# Reading a Minibinder's Interface with a GajA/Old-Family Protein

The starting design is a 73-residue minibinder that lays its second strand along the N-terminal segment of its target, a Xanthomonas endonuclease GajA/Old nuclease/RecF-like AAA domain-containing protein. Its first and third strands rest against a target helix, and the loop after the second strand makes further contacts.

Target sequence: MPTIERLILKNFKKFRDFDVSFDDKLNILAGGNEAGKSSILQAIDLALSSSRSKVEALGVETIFSAQAISEFLGGDRNVANLPVLHIEVYFKGLGDQEFDGRNNSLRRDGCGIRVSCLPMDEYTDEIKKALADKDGSFPFEFYEVRFRTFADSDLPPSSVPVITDKARG

Starting design: MKRILILTDVEPEKKNEEFFIKLAKKYGADLAIFIVPNLNSPNGKDYWVYLDGKAYNVTEDEAADLLIKYLKQ

Modelled complex:
């Protein structure tokens, strides 16, 4: 059975920067903060869904850190500083080389998936126009969702990253 | 396509794991099961079952019943 050993979040819901190892014997979710626990479990579900359409149906704005957006809008609004969202799920015992690589925040050999929400380069001019309107909303419509393995390969749109023990099947 | 994600901090009983796999294959559903160590779940409900993005906190036996209902629809 594959195991999730680590989760790294950037600008996901209430988490600006979050990095936790699940093999730590400390009760990571024992703060009495059920909203935090629910958000962590949602991040895992989104990453393992391998479904761009699922994230798009929720809306990128619903999962993005409101603090990150507010701070950007209150600053210089430079497109070079547009916030990026990441969910990185680190596996142990997966046994699939397509997930093994260094395409992660730790820049080290590991097994996992990286989900990113980031601005689309081809819409930079549209983003600049939207940000020039001080009364306008943040231009989430020009953000894309990207699913990559730590080997820096695309996840197949219809596949789950793990099928429990194909040999038992 | 129906998609099932199960997150649990305990290894499933082998008969139940085999049952979940058979059920998913029978109905052409995608199935993933992951261990998340130290996931503290209240009241012995050690399973988080995700069905089309909706989360259910359940026991292992309740997960079996839930999957049967979901997949037969």

All structures and binding effects here are computed, and none has been measured in a laboratory. Every swap is made in the binder, and each step is compared with the running best.

## The binder's strands

Step 1. Binder L5 lies against target D45 and L48, binder I33 against target M1, and binder F34 among target P2, I4, L48, F91 and V162. What do L5F, I33A and F34Y do together?

Result: They are expected to hurt, and no reliable bound arrangement emerges. Crowding at position 5 or lost packing at 33 could be responsible, but the three swaps cannot be separated here.

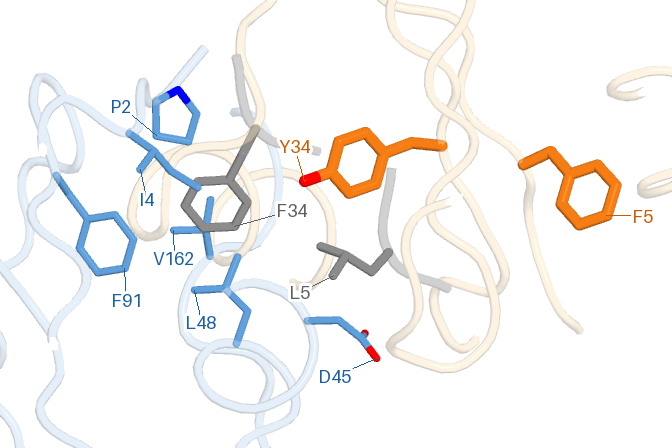
F34Y and L5F overlaid on the starting pose near target P2, I4, D45, L48 and F91, with old side chains gray, new ones orange and target residues blue. These views use one predicted model apiece and draw its polar contacts as dashes; a bond that most other predictions lack is treated as absent in the text.

Step 2. Binder R3 hydrogen-bonds to the backbone of target L48, binder L5 meets target D45 and L48, and binder V36 sits on target I4 and F22. How do R3K, L5I and V36P fare?

Result: This set is expected to hurt binding, and the binder's placement becomes uncertain. Proline is one suspect, since it restricts the backbone just beyond the paired strand.

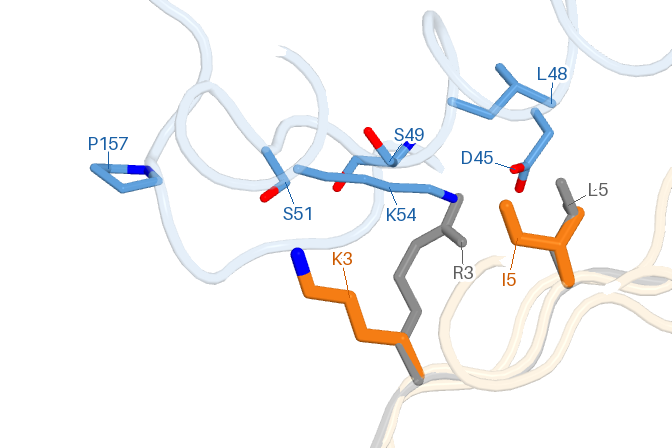
R3K and L5I overlaid on the starting pose beside target D45, L48, S49 and K54.

Step 3. Binder R3 holds that same hydrogen bond, binder P42 grazes target K37, and binder W48 covers target L41. What follows from R3L, P42Y and W48Q?

Result: The swaps are expected to hurt, with no dependable pose. Leucine cannot make arginine's side-chain hydrogen bond and glutamine offers less nonpolar surface than tryptophan, so either loss may matter.

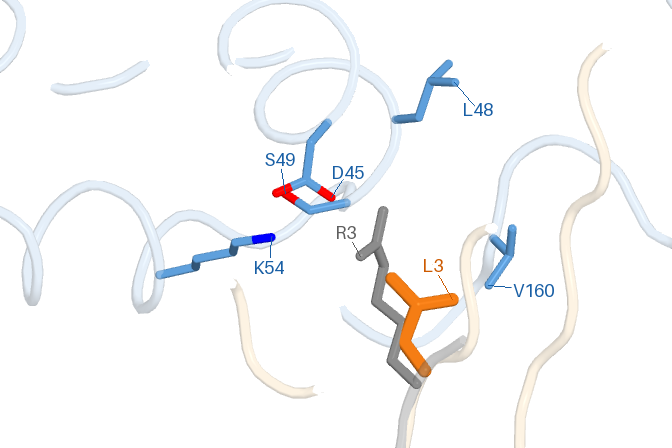
R3L overlaid on the starting pose near target D45, L48, S49 and K54.

## The loop and the strand leading into it

Step 4. Binder S41 only brushes target K37. Does S41A matter?

Result: Predicted binding hardly moves, and the swap is not kept. Alanine has no lasting target contact, while binder N38 gains packing and a backbone hydrogen bond with target N27. The serine hydroxyl seems dispensable.

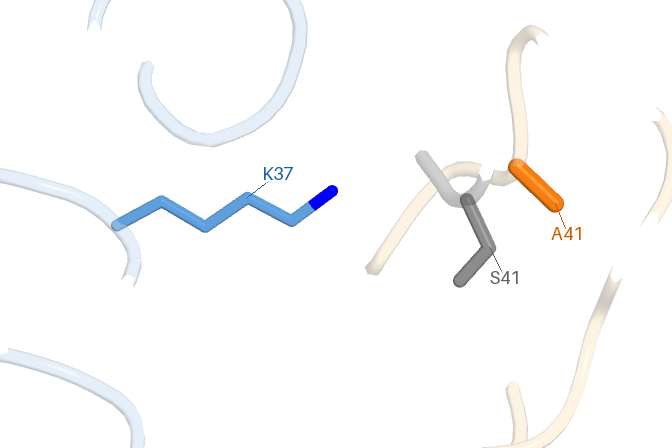
S41A beside target K37.

Step 5. What if the same serine, at the edge of target K37, loses its side chain altogether through S41G?

Result: Glycine is expected to help, and this design becomes the running best. It still only brushes target K37, so the contacts offer no explanation. Perhaps the loop benefits from backbone angles that serine and alanine adopt less easily.

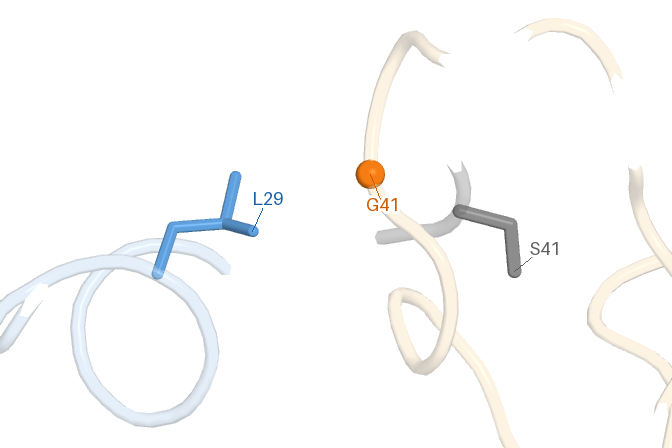
S41G with target L29 nearby.

Step 6. Binder E17 touches target M1, and binder P42 now has no lasting contact. Binder I35 lies on target M1 and T3 and forms backbone hydrogen bonds with target P2 and I4. What about E17Y, I35M and P42R?

Result: Together they are expected to hurt badly, leaving no trustworthy pose. Methionine may support the strand less well, or the loop may miss proline's rigidity, but no single cause is established.

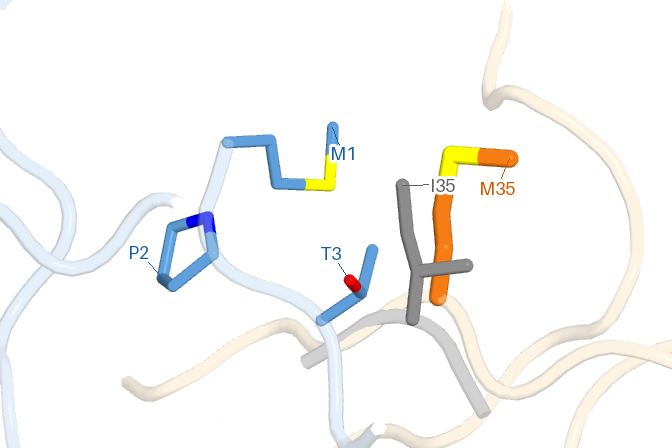
I35M beside target M1, P2 and T3.

Step 7. Binder E11 meets target M1, binder L39 meets target L41, and the backbone of binder N40 hydrogen-bonds to target K37. Where do E11K, L39I and N40D lead?

Result: They are expected to make little difference, so the running best stands. Position 11 loses its contact, but isoleucine still reaches target L41 and aspartate keeps the bond to target K37. That bond uses the binder's backbone, which may explain the tolerance.

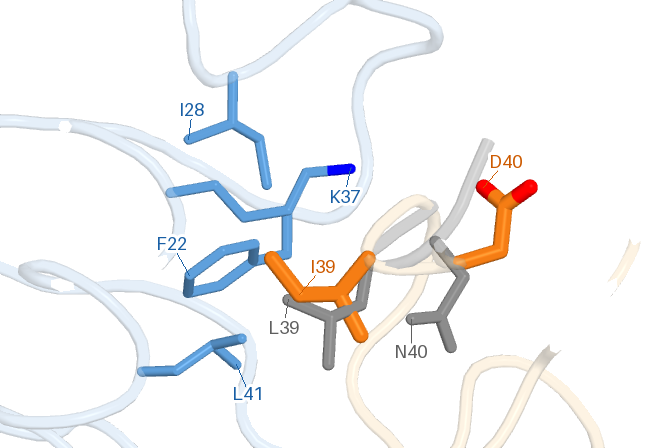
L39I and N40D near target F22, I28, K37 and L41.

Step 8. Binder F34 nestles among target P2, I4, L48 and F91. What does F34Y do by itself?

Result: The swap is expected to help and is carried forward. Tyrosine keeps all four contacts and adds a hydrogen bond to the backbone of target P161, although binder N38 loses its packing on target K25 and binder N40 its bond to target K37. The pocket apparently suits a ring with a polar tip. This suggests that the trouble in step 1 came from the other swaps or from the combination.

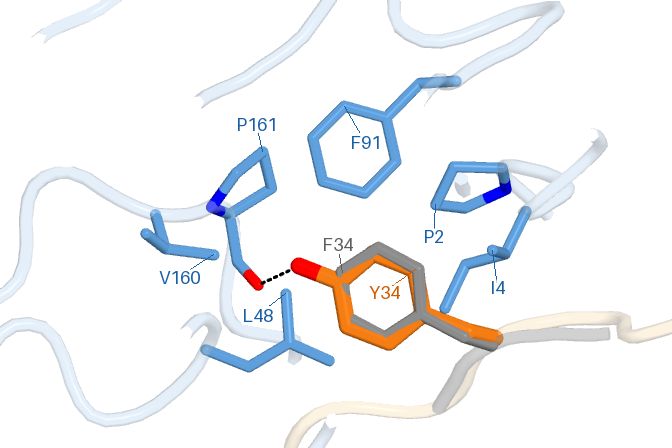
F34Y among target P2, I4, L48, F91 and P161.

Step 9. Binder V36 rests on target I4 and F22. What happens with V36S?

Result: This one swap is expected to hurt severely, and no convincing complex is found. A small polar side chain probably leaves those two hydrophobic residues poorly covered. Valine's branched shape may also steady an extended backbone, a role that neither serine nor the proline of step 2 fills well.

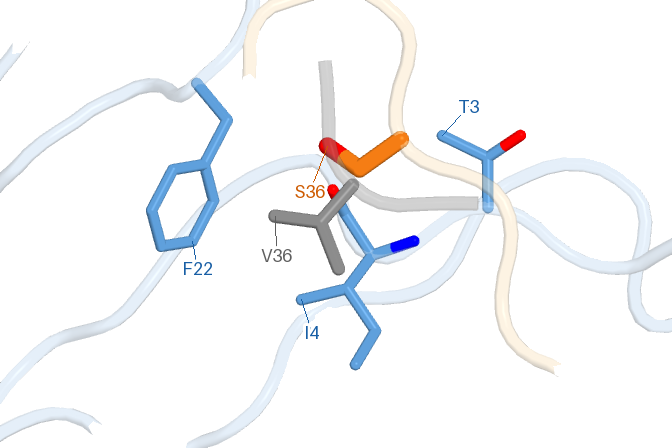
V36S overlaid on the earlier pose beside target T3, I4 and F22.

## The paired strand and its surroundings

Step 10. Binder K25 grazes target T164, binder I35 lies over target M1 and T3, and binder P37 contacts target T3 and F22. How do K25R, I35Q and P37I compare?

Result: The trio is expected to hurt. Arginine just reaches target A167 and R168. Glutamine keeps the backbone pairing and hydrogen-bonds to target T3 but leaves target M1, while isoleucine touches target D23 in place of proline's partners.

Binder R3 gains a salt bridge to target D45 but nears the like-charged target K54. Binder L5 shifts from target L48 to D45, and binder E17 and Y50 each lose an interaction. The lost packing may outweigh the new polar bonds.

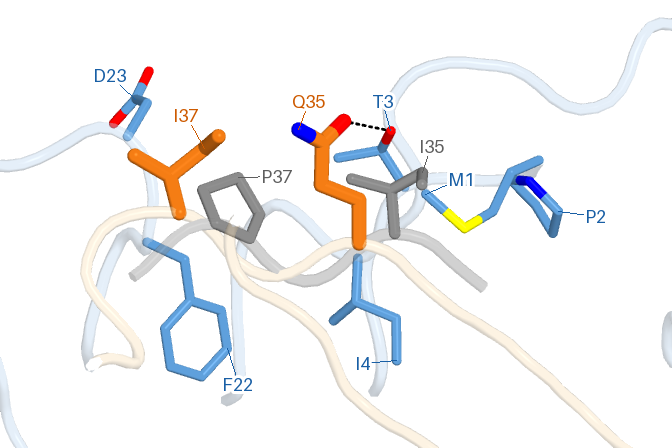
I35Q and P37I along target M1, P2, T3, I4, F22 and D23.

Step 11. Binder K25 and I35 sit as before, and binder Y50 touches target L41 and D45, with a hydrogen bond to the former's backbone. What comes of K25F, I35K and Y50L?

Result: All three are kept, because together they are expected to help. Phenylalanine has no lasting target contact, lysine preserves the backbone pairing and packing on target M1 and T3, and leucine retains tyrosine's packing without its hydrogen bond.

Binder R3 forms a salt bridge with target D45, binder L5 and W48 gain contacts, and binder E17 and L39 each lose one. Lysine's long carbon chain plausibly stands in for isoleucine, but no one swap can be credited.

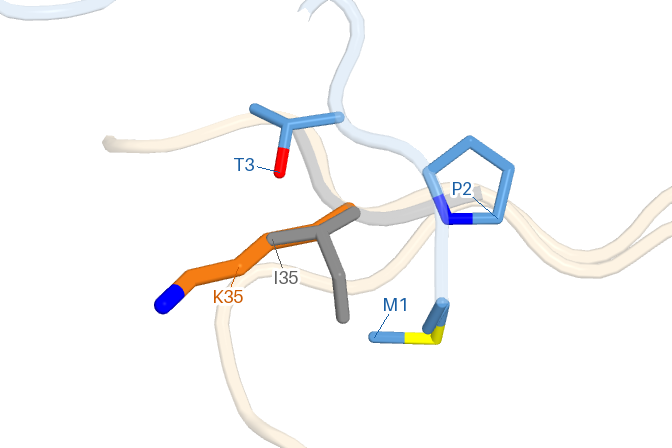
I35K beside target M1, P2 and T3.

Step 12. Binder E11 touches target M1, binder K35 covers target M1 and T3, and binder L39 meets target L41. What is the effect of E11A, K35R and L39F?

Result: The combination is expected to help, giving a new running best. Alanine only skims target M1, and arginine keeps lysine's contacts. Phenylalanine spans target F22, K37, I40 and L41, while binder R3 loses its bond to target L48 and binder W48 its contact with target K37. Fuller packing at position 39 is a likely contributor, though it is not tested alone.

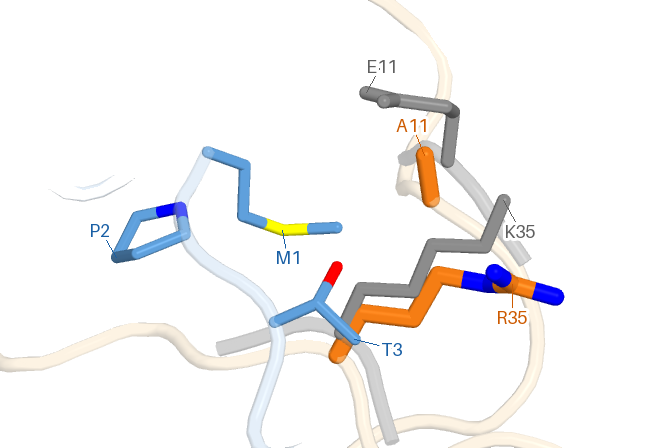
K35R and E11A near target M1, P2 and T3.

Step 13. Binder A11 skims target M1. What does the reversal A11E do?

Result: No real change in binding is expected, and alanine stays. Glutamate regains the packing on target M1, and binder I21 picks up target I163. Step 12's predicted gain therefore probably comes from position 35, position 39 or both.

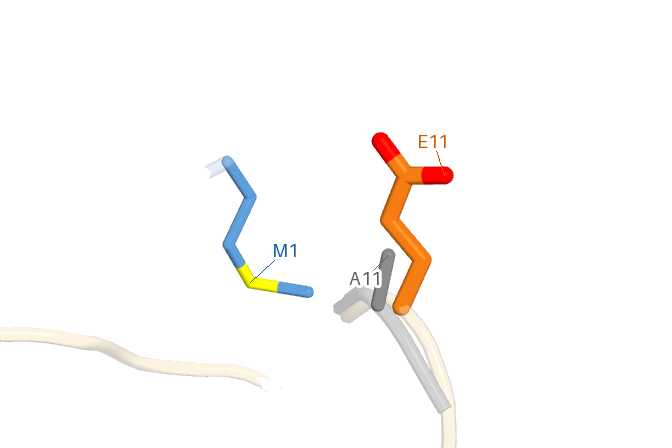
A11E beside target M1.

## The binder's helices and the loop

Step 14. Binder L67, in the second helix, makes no lasting target contact. Does L67I register?

Result: It is expected neither to help nor to hurt, and is not kept. Isoleucine also stays off the target, although binder R3 gains packing and a hydrogen bond with target L48. A conservative swap away from the interface seems to matter little.

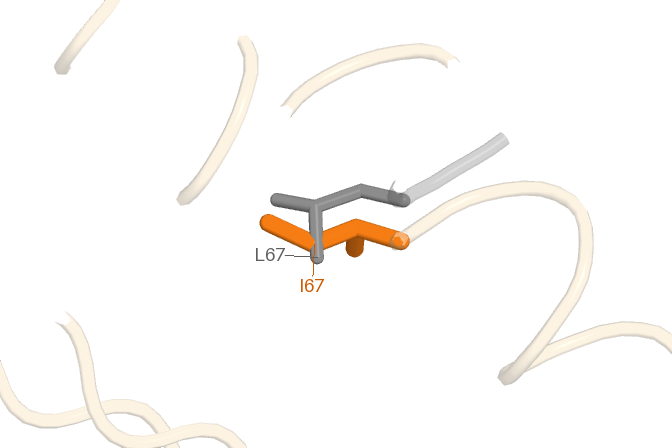
L67I, with no target residue close enough to draw.

Step 15. Binder I21 has no lasting target contact, binder R35 covers target M1 and T3, and binder F39 spans target F22, K37, I40 and L41. What about I21F, R35K and F39L?

Result: These swaps are expected to hurt, so the running best is unchanged. The new ring at 21 meets target T164 and lysine matches arginine's contacts, but leucine reaches only target L41. This supports a role for the ring at 39 without isolating it.

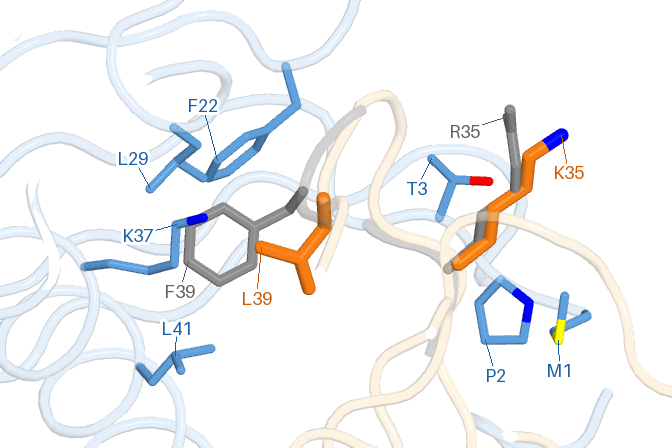
R35K and F39L near target M1, T3, F22, K37 and L41.

## What the target wants

The overall best is the design from step 12, carrying E11A, K25F, F34Y, I35R, L39F, S41G and Y50L. It is predicted to bind far better than the start, with a confidently modelled interface.

Final design: MKRILILTDVAPEKKNEEFFIKLAFKYGADLAIYRVPNFNGPNGKDYWVLLDGKAYNVTEDEAADLLIKYLKQ

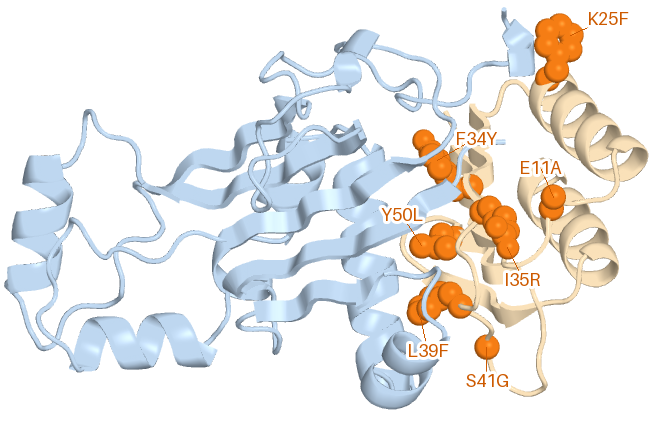
The whole final complex, with the target pale blue, the binder pale orange and side chains that differ from the start as orange spheres.

The predictions favor a binder strand whose position 35 pairs with the backbone of target P2 and I4, with a side chain such as arginine or lysine lying over target M1 and T3. On either side, they favor tyrosine at 34 in the pocket of target P2, I4, L48 and F91, and hydrophobic valine at 36 on target I4 and F22. Tyrosine's bond to target P161 is not seen in the final model, so its role remains uncertain.

In the binder's loop, the predictions favor glycine at 41 and, on evidence from grouped swaps, proline at 37 and phenylalanine at 39. Binder L5, L7, W48 and L50 supply nonpolar cover for the target helix carrying L41, I44 and L48, while binder positions 11 and 67 tolerate the swaps tried alone.

The clearest thing to avoid is a small polar residue at binder position 36. Replacing binder R3, L5 or P42 also calls for caution, though each appears only in groups of swaps predicted to hurt.